# Mutational analysis of a minibinder against a Myxococcota FHA domain-containing protein

The target is an FHA domain-containing protein from Myxococcota.

Target sequence: MMPLPGGASRATLSGPTGIFTVHPGVEVRAGRDGATCMIALSEPRVSGTHASLKLEAGQLFVRDEGSNNGTYVNGQRTAAAVWTPVPPGASLRFGPVEFSVRLE

Starting binder sequence: NILRRRLTRRERRMIRIVERLMLRRMRRYGLPGPGYTREMDYMVYFFYFMMKYMGIPARQARRYFLVYWRANRRRLQ

Co-folded model of the target and the binder:
């Protein structure tokens, strides 16, 4: 089910390095490269451009960008270059860095 | 340090373009909406367009956002 356009949705990633948000209609990157990644992760085992995130129709999605140590949703390694849904309350992990996800 | 100087004409033009893109995208999704922190909502979209369309790194985009927000928050809220 797709929420109506204009619905006030937001995804919050809460983890050891802080809290990040993903807003509708913007694709954000997560990774070590602070120049290109809005979600900047300083952990050496996270790739420079590790993953992308988007909030589309009220659903959070993650895409691994060919990372060395993988992207995991609820402990399951995602396929590279494929958008994988991240359900509310899921764990989302970039290499060793884990976040809990809340949708609002 | 742009926080302590006047913006150039080129910088002001860039910020106006980013503002237009940001506001159009936010309107498509009904933002700002109830229960949102208005500054954070604008900051996320401002950063997105600064980084993606203007090639401005995140640290500098934050500096431009601070200048933009101080000048515009009353009008936007």
């Amino acid at each position: 089910m797709m929420p109506l356009p204009g619905g006030a949705s937001r995804a919050t990633l809460s983890g050891p390095t802080g809290i990040f948000t993903v807003h509708p209609g913007v694709e954000v990157r997560a990774g070590r490269d602070g120049a290109t990644c809005m979600i900047a992760l300083s952990e050496p085992r996270v790739s420079g451009t590790h993953a992308s995130l988007k909030l589309e129709a009220g659903q959070l999605f993650v895409r691994d960008e060919g990372s060395n140590n993988g992207t995991y949703v609820n402990g399951q390694r995602t396929a590279a270059a494929v958008w994988t849904p991240v359900p509310p309350g899921a764990s989302l992990r970039f290499g060793p860095v884990e976040f809990s996800v809340r949708l609002e | 340090n742009i926080l302590r100087r006047r913006l150039t004409r080129r910088e002001r033009r860039m910020i106006r373009i980013v503002e237009r893109l940001m506001l159009r995208r936010m309107r498509r999704y009904g933002l700002p909406g109830p229960g949102y922190t208005r500054e954070m909502d604008y900051m996320v979209y401002f950063f997105y367009f600064m980084m993606k369309y203007m090639g401005i790194p995140a640290r500098q985009a934050r500096r431009y956002f601070l200048v933009y927000w101080r000048a515009n928050r009353r009008r936007l809220q």

All structures and binding outcomes here are computational predictions, not measurements.

## 1. Ile17→Arg

Incorporating Ile17→Arg is predicted to reduce affinity sharply. Binder Ile17, in helix 1, has no stable target contact, yet the variant cannot be placed reliably on the target. A charge here may disturb the binder's own hydrophobic packing. The starting design remains the parent sequence, the best design so far and the basis of the next round.

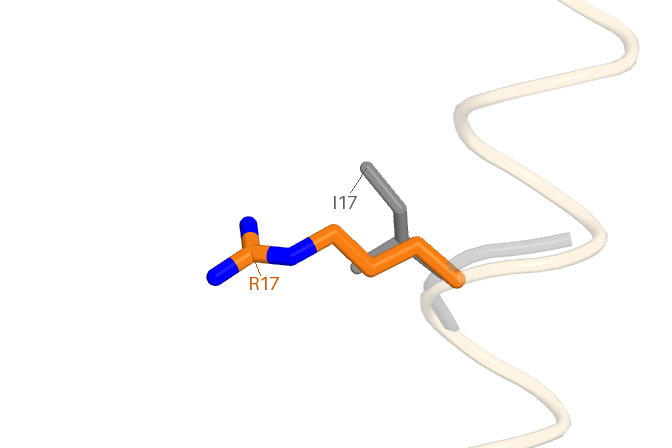
Ile17→Arg overlaid on the parent pose, with the old side chain gray and the new one orange; target residues, blue in other close-ups, are too distant to appear. These views use one predicted model apiece and draw its polar contacts as dashes; the text goes by what most predictions agree on, which may be fewer bonds.

## 2. Tyr29→His and Tyr45→Arg

With Tyr29→His and Tyr45→Arg applied, predicted binding is greatly reduced. In the parent sequence, Tyr29 of helix 1 rests on target Pro24 and Gly25. Tyr45 of helix 2 lies against target His23 and Val26 and hydrogen-bonds to the Pro24 backbone. The variant has no dependable binding mode and is discarded. This target loop may favor tyrosine rings, though either mutation could be responsible.

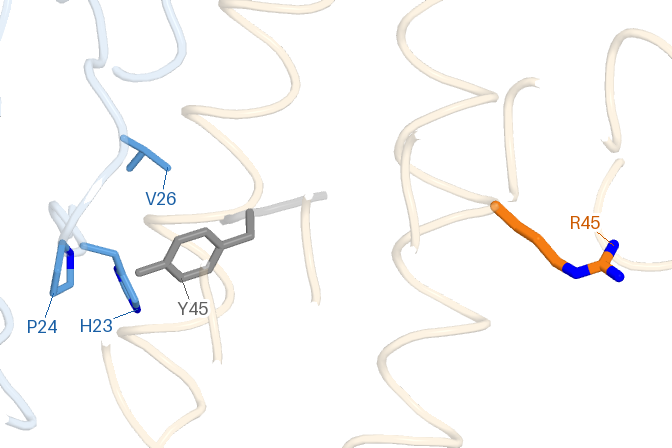
Tyr45→Arg overlaid on the parent pose, with target His23, Pro24 and Val26.

## 3. Tyr29→Phe and Thr37→Ile

Combining Tyr29→Phe and Thr37→Ile likely makes a far looser binder, according to the model. Position 29 loses its hydroxyl, while binder loop residue 37, which grazes target Arg10, becomes nonpolar. No reliable complex emerges to distinguish their effects, and neither is kept.

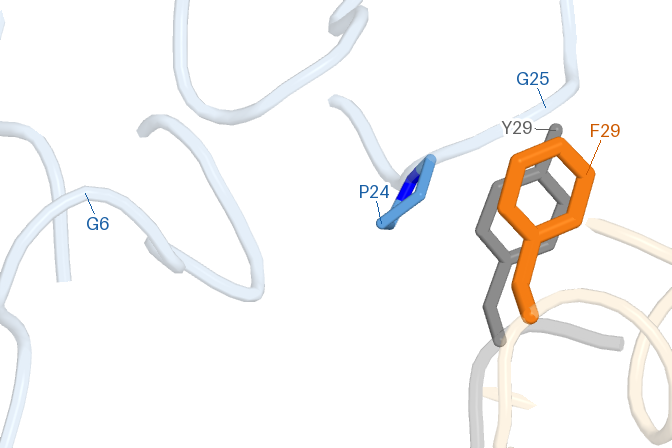
Tyr29→Phe with target Gly6, Pro24 and Gly25.

## 4. Leu31→Ile and Met40→Glu

Incorporating Leu31→Ile and Met40→Glu is expected to boost affinity. In the binder loop, Leu31 only brushes target His23 and Pro24, whereas Ile31 settles against Pro24. In helix 2, Met40 skims target Thr21 and His23, whereas Glu40 forms a salt bridge with Arg10. These gains may outweigh the packing lost by Asp41 on target His23 and by Phe47 on target Met38. Both mutations enter the parent sequence, their separate contributions unknown.

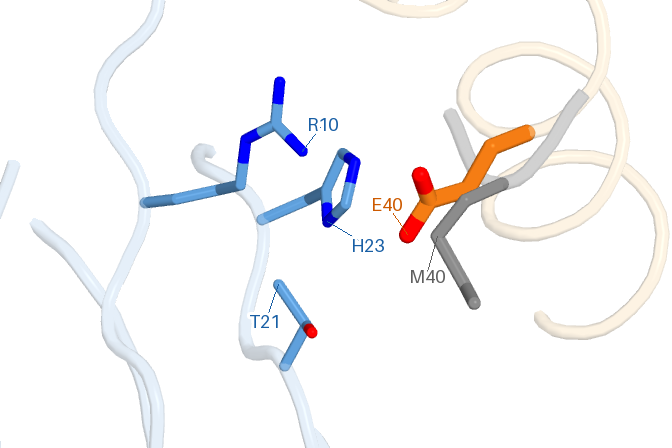
Met40→Glu with target Arg10, Thr21 and His23.

## 5. Phe47→Met

With Phe47→Met applied, modelled binding is enhanced. Phe47 in helix 2 hardly reaches target Met38, but Met47 packs against it, and binder Tyr45 gains packing on target Pro24. A flexible chain plausibly fits this hydrophobic spot better than a rigid ring. Met47 is carried forward.

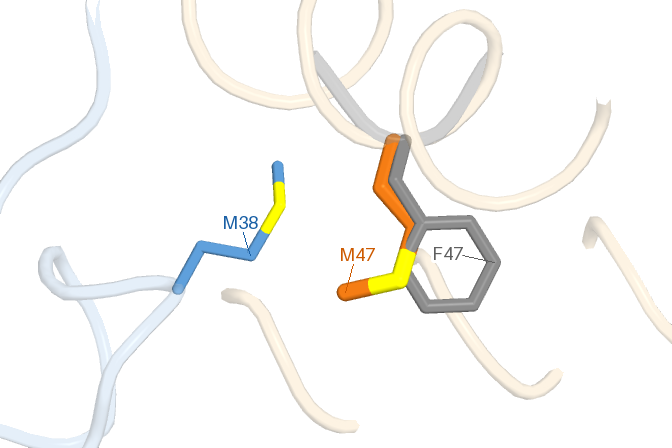
Phe47→Met with target Met38.

## 6. Tyr29→Arg and Glu40→Tyr

Together, Tyr29→Arg and Glu40→Tyr are predicted to make a much looser binder than the parent sequence. Arg29 retains only a trace of tyrosine's contact with target Pro24 and Gly25. Glu40, which now packs against and hydrogen-bonds to target Thr21, gives way to a ring with no lasting partner. Binder Tyr45 and Tyr48 also lose packing on target Pro24 and Glu27, respectively. Either mutation may contribute, and both are dropped.

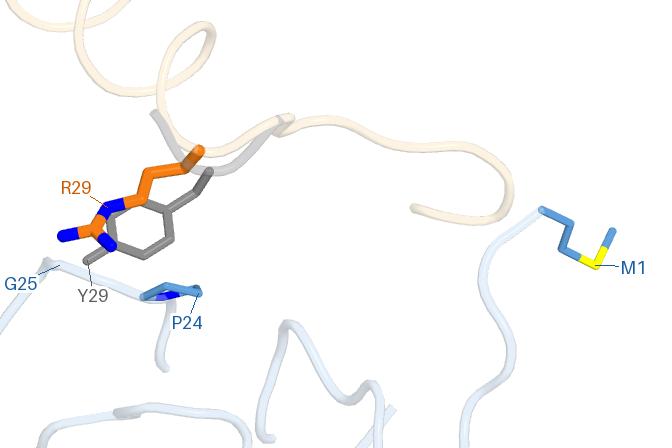
Tyr29→Arg with target Met1, Pro24 and Gly25.

## 7. Tyr45→Trp

Introducing Tyr45→Trp lowers computed affinity steeply. Tryptophan lies on target Gly25 and Val26, giving up tyrosine's packing on His23 and Pro24 and its hydrogen bond to the Pro24 backbone. Binder Ile31 and Tyr48 lose contacts as well. Aromatic character alone appears insufficient, and Tyr45 stays.

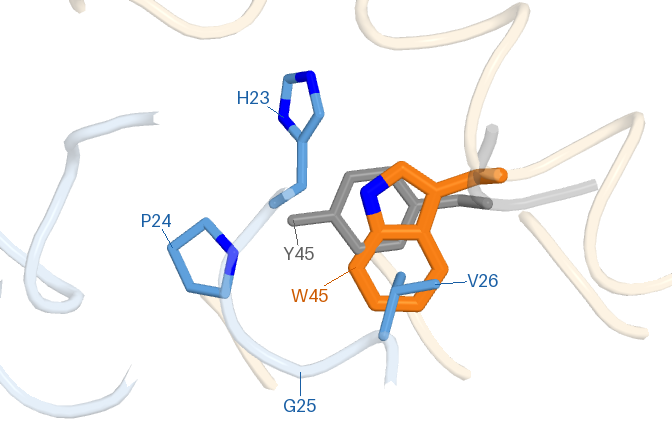
Tyr45→Trp with target His23, Pro24, Gly25 and Val26.

## 8. Tyr45→Asp

With Tyr45→Asp in place, binding is expected to be far weaker. Aspartate touches and hydrogen-bonds to target His23 but does not engage Pro24 or Val26. The binder shifts, forming contacts with target Met1 and Thr21 while its Arg25 and Tyr29 release target Gly25. Taken with round 7, this suggests that the site needs tyrosine's particular combination of ring size and hydroxyl. The parent sequence is unchanged.

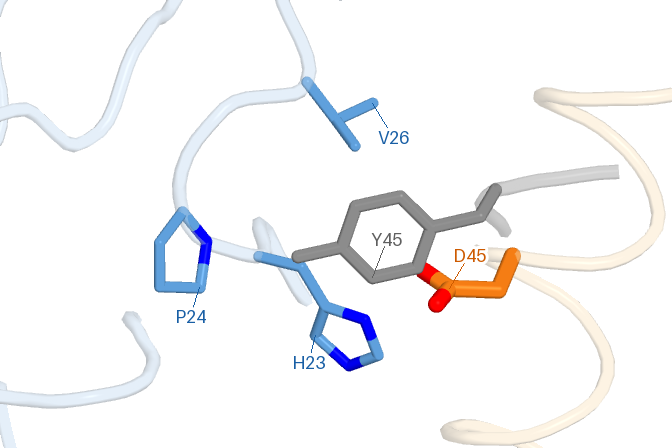
Tyr45→Asp with target His23, Pro24 and Val26.

## 9. Arg27→Met

Arg27→Met is predicted to leave the binder about as tight as the parent sequence. Arg27 in helix 1 only grazes target Met1, and methionine makes no persistent contact, consistent with a peripheral position. Binder Glu40 loses its hydrogen bond to target Thr21 at little apparent cost. The mutation is not adopted.

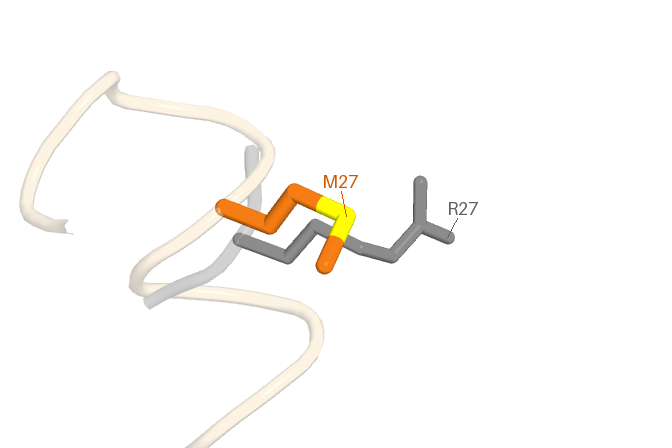
Arg27→Met, with no target residue near enough to show.

## 10. Asp41→Glu

Incorporating Asp41→Glu is predicted to reduce affinity. Asp41 in helix 2 sits against target His23 and hydrogen-bonds to it, whereas glutamate scarcely meets it. The binder moves, losing contacts from Ile31, Glu40 and Met47 to target Pro24, Thr21 and Met38, respectively. Because the charge is conserved, the extra length is the probable cause. Asp41 is retained.

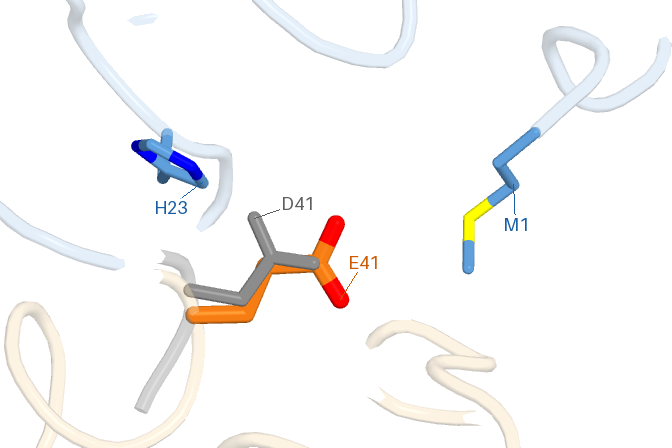
Asp41→Glu with target Met1 and His23.

## 11. Glu40→Gln and Met47→Phe

With Glu40→Gln and Met47→Phe applied, computed binding is reduced. Neutral Gln40 loses the hydrogen bond and most contact with target Thr21, Phe47 again falls short of packing on target Met38, and Ile31 leaves target Pro24. Round 5 suggests that phenylalanine contributes to the decline, but glutamine's share is unresolved. Neither is kept.

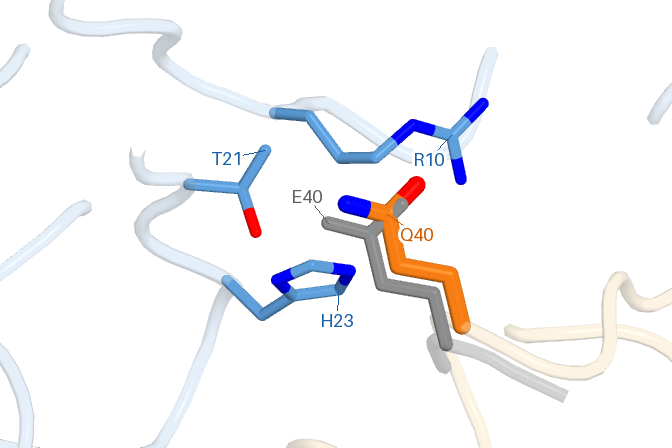
Glu40→Gln with target Arg10, Thr21 and His23.

## 12. Phe49→Ala and Arg59→Asn

Pairing Phe49→Ala with Arg59→Asn is expected to make a tighter binder. Position 49 in helix 2 has no stable target contact before or after. In helix 3, Asn59 replaces an unengaged arginine, packing against target Gly34 and forming a backbone-to-backbone hydrogen bond with it. Binder Val44 gains packing on target Val26 and Met38, and Arg62 bonds to the Met38 backbone, while some packing on target Pro24 and Glu27 is lost.

Closer seating of helix 3 may explain the gain, although neither mutation is tested alone. Both join the parent sequence.

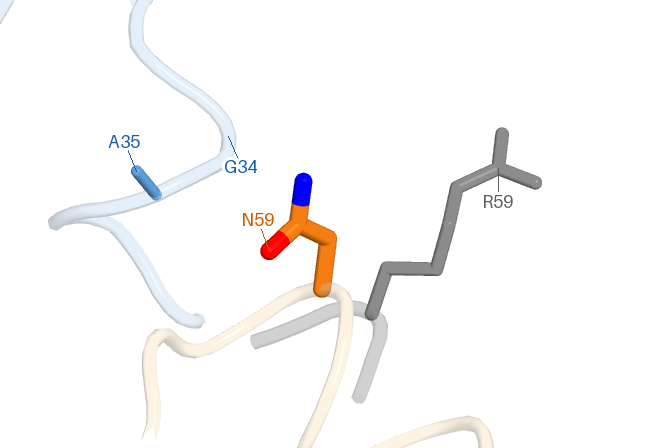
Arg59→Asn with target Gly34 and Ala35.

## 13. Tyr48→Ile

Incorporating Tyr48→Ile cuts predicted affinity severely. Tyr48 in helix 2 rests on target Val26, and the variant yields no trustworthy placement. The shorter, β-branched isoleucine may be unable to cover the same surface. Tyr48 stays.

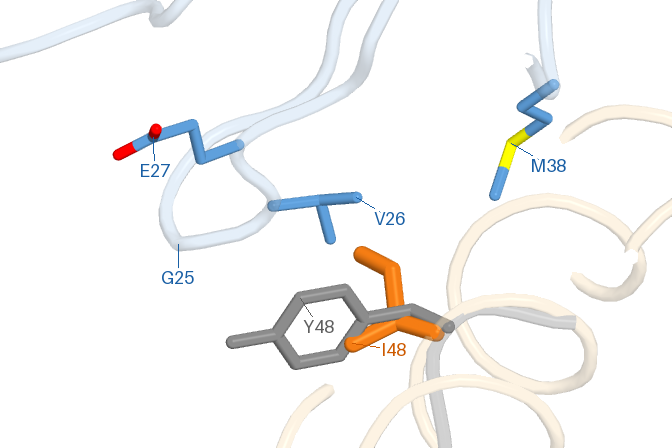
Tyr48→Ile overlaid on the parent pose, with target Gly25, Val26, Glu27 and Met38.

## 14. Asp41→Asn

With Asp41→Asn applied, modelled binding is much weaker. In the current parent sequence, Asp41 forms a salt bridge with target Arg10 as well as engaging His23. Asparagine keeps only the His23 hydrogen bond, and binder Val44 and Asn59 lose packing on target Met38 and Gly34. Alongside round 10, this implies that both charge and length matter. The mutation is rejected.

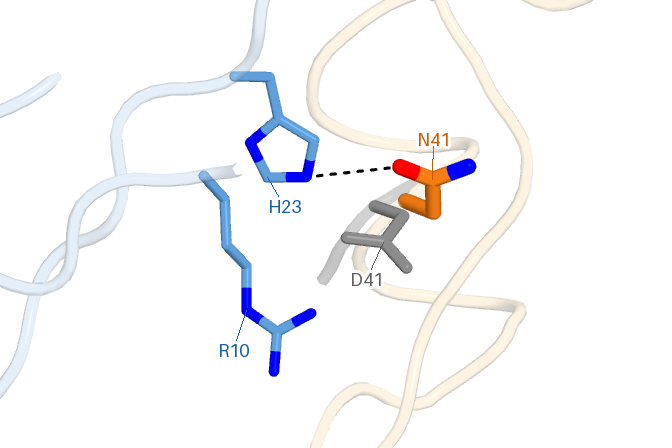
Asp41→Asn with target Arg10 and His23.

## 15. Ala58→Leu

Ala58→Leu is predicted to make the binder far looser. Ala58 in helix 3 shares a backbone hydrogen bond with target Ala35, whereas leucine instead leans on target Met38. Binder Pro57 loses its packing on Ala35, and Asn59 its backbone bond to target Gly34. The added bulk probably holds the backbones apart, and Ala58 is retained.

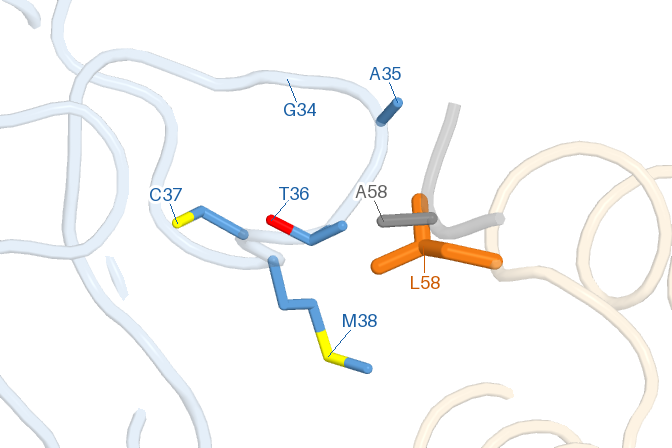
Ala58→Leu with target Gly34 through Met38.

## 16. Arg62→Gln

Introducing Arg62→Gln is expected to reduce affinity greatly. Arg62 in helix 3 hydrogen-bonds to the backbone of target Met38, while glutamine finds no steady partner. It can also donate hydrogen bonds but is presumably too short here. The parent sequence stands.

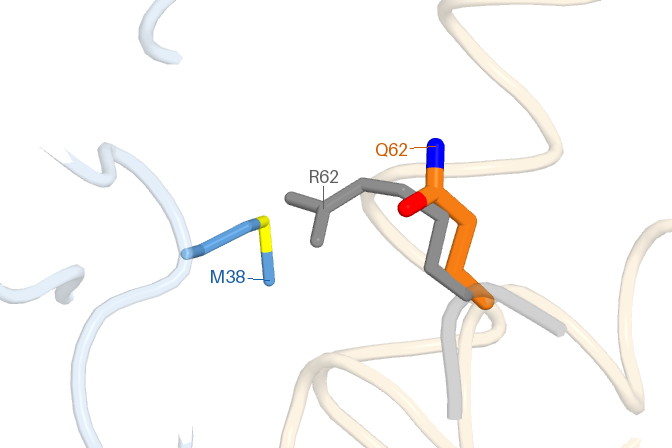
Arg62→Gln with target Met38.

## 17. Pro32→Leu

With Pro32→Leu applied, predicted binding is enhanced. Binder loop residue Pro32 has no lasting target contact, and leucine only brushes target Gly6, so direct contacts explain little. Neighboring Ile31 gains packing on target Arg10, suggesting that removing proline's constraint lets the loop settle differently. Leu32 is carried forward.

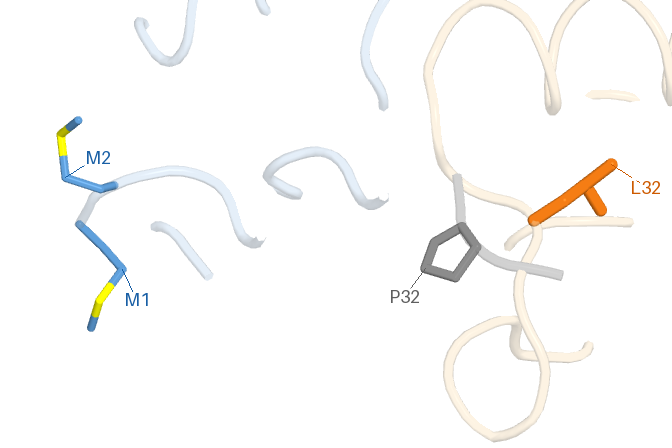
Pro32→Leu with target Met1 and Met2.

## 18. Gly30→Asp and Asp41→Glu

Combining Gly30→Asp and Asp41→Glu makes a much looser binder in the model. In the parent sequence, loop residue Gly30 forms backbone hydrogen bonds with target Gly7 and Ala8, which Asp30 lacks. Glu41 loses the salt bridge to target Arg10 and hardly touches His23. Binder Ile31 and Tyr36 also release Arg10, and new contacts with target Met1 and Glu27 do not compensate.

Glu41 is unfavorable alone in round 10, and losing glycine's backbone freedom may add to the penalty. Both mutations are discarded.

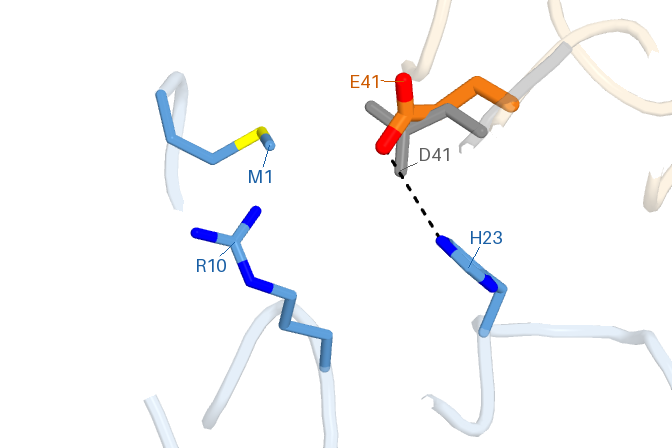
Asp41→Glu with target Met1, Arg10 and His23.

## Final design

The best design comes from round 17 and carries Leu31→Ile, Pro32→Leu, Met40→Glu, Phe47→Met, Phe49→Ala and Arg59→Asn. It is predicted to bind far better than the starting design, with a confidently modelled interface.

Final sequence: NILRRRLTRRERRMIRIVERLMLRRMRRYGILGPGYTREEDYMVYFMYAMMKYMGIPANQARRYFLVYWRANRRRLQ

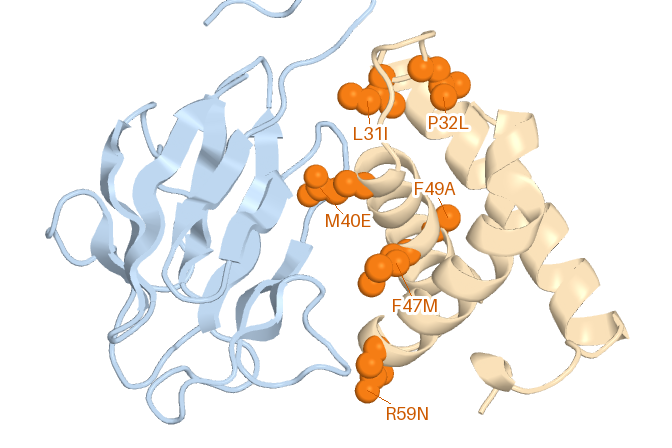
The final complex, with the target pale blue, the binder pale orange and side chains that differ from the start as orange spheres.

## What the predictions favor

The predictions favor a central helix spanning target His23, Pro24, Val26 and Met38. On the binder, this means a short acid at 41 for target Arg10 and His23, tyrosines at 45 and 48, and a flexible hydrophobic residue at 47, supported by Val44. Glu40 offers a hydrogen bond to target Thr21. Tyr29 covers target Pro24 and Gly25; every variant replacing it fares far worse, though each carries a second mutation.

On either side, the favored designs approach the target's backbone closely. Binder Gly30 and Tyr36 engage the target's Gly7–Arg10 stretch, with leucine preferred to proline at binder position 32. A small Ala58, its neighbor Asn59 and the long donor Arg62 hold the target's Gly34–Met38 loop.

The predictions argue against lengthening or neutralizing binder Asp41, replacing Tyr45 or Tyr48, adding bulk at 58, shortening Arg62, or placing arginine at 17, even though that position lies outside the interface.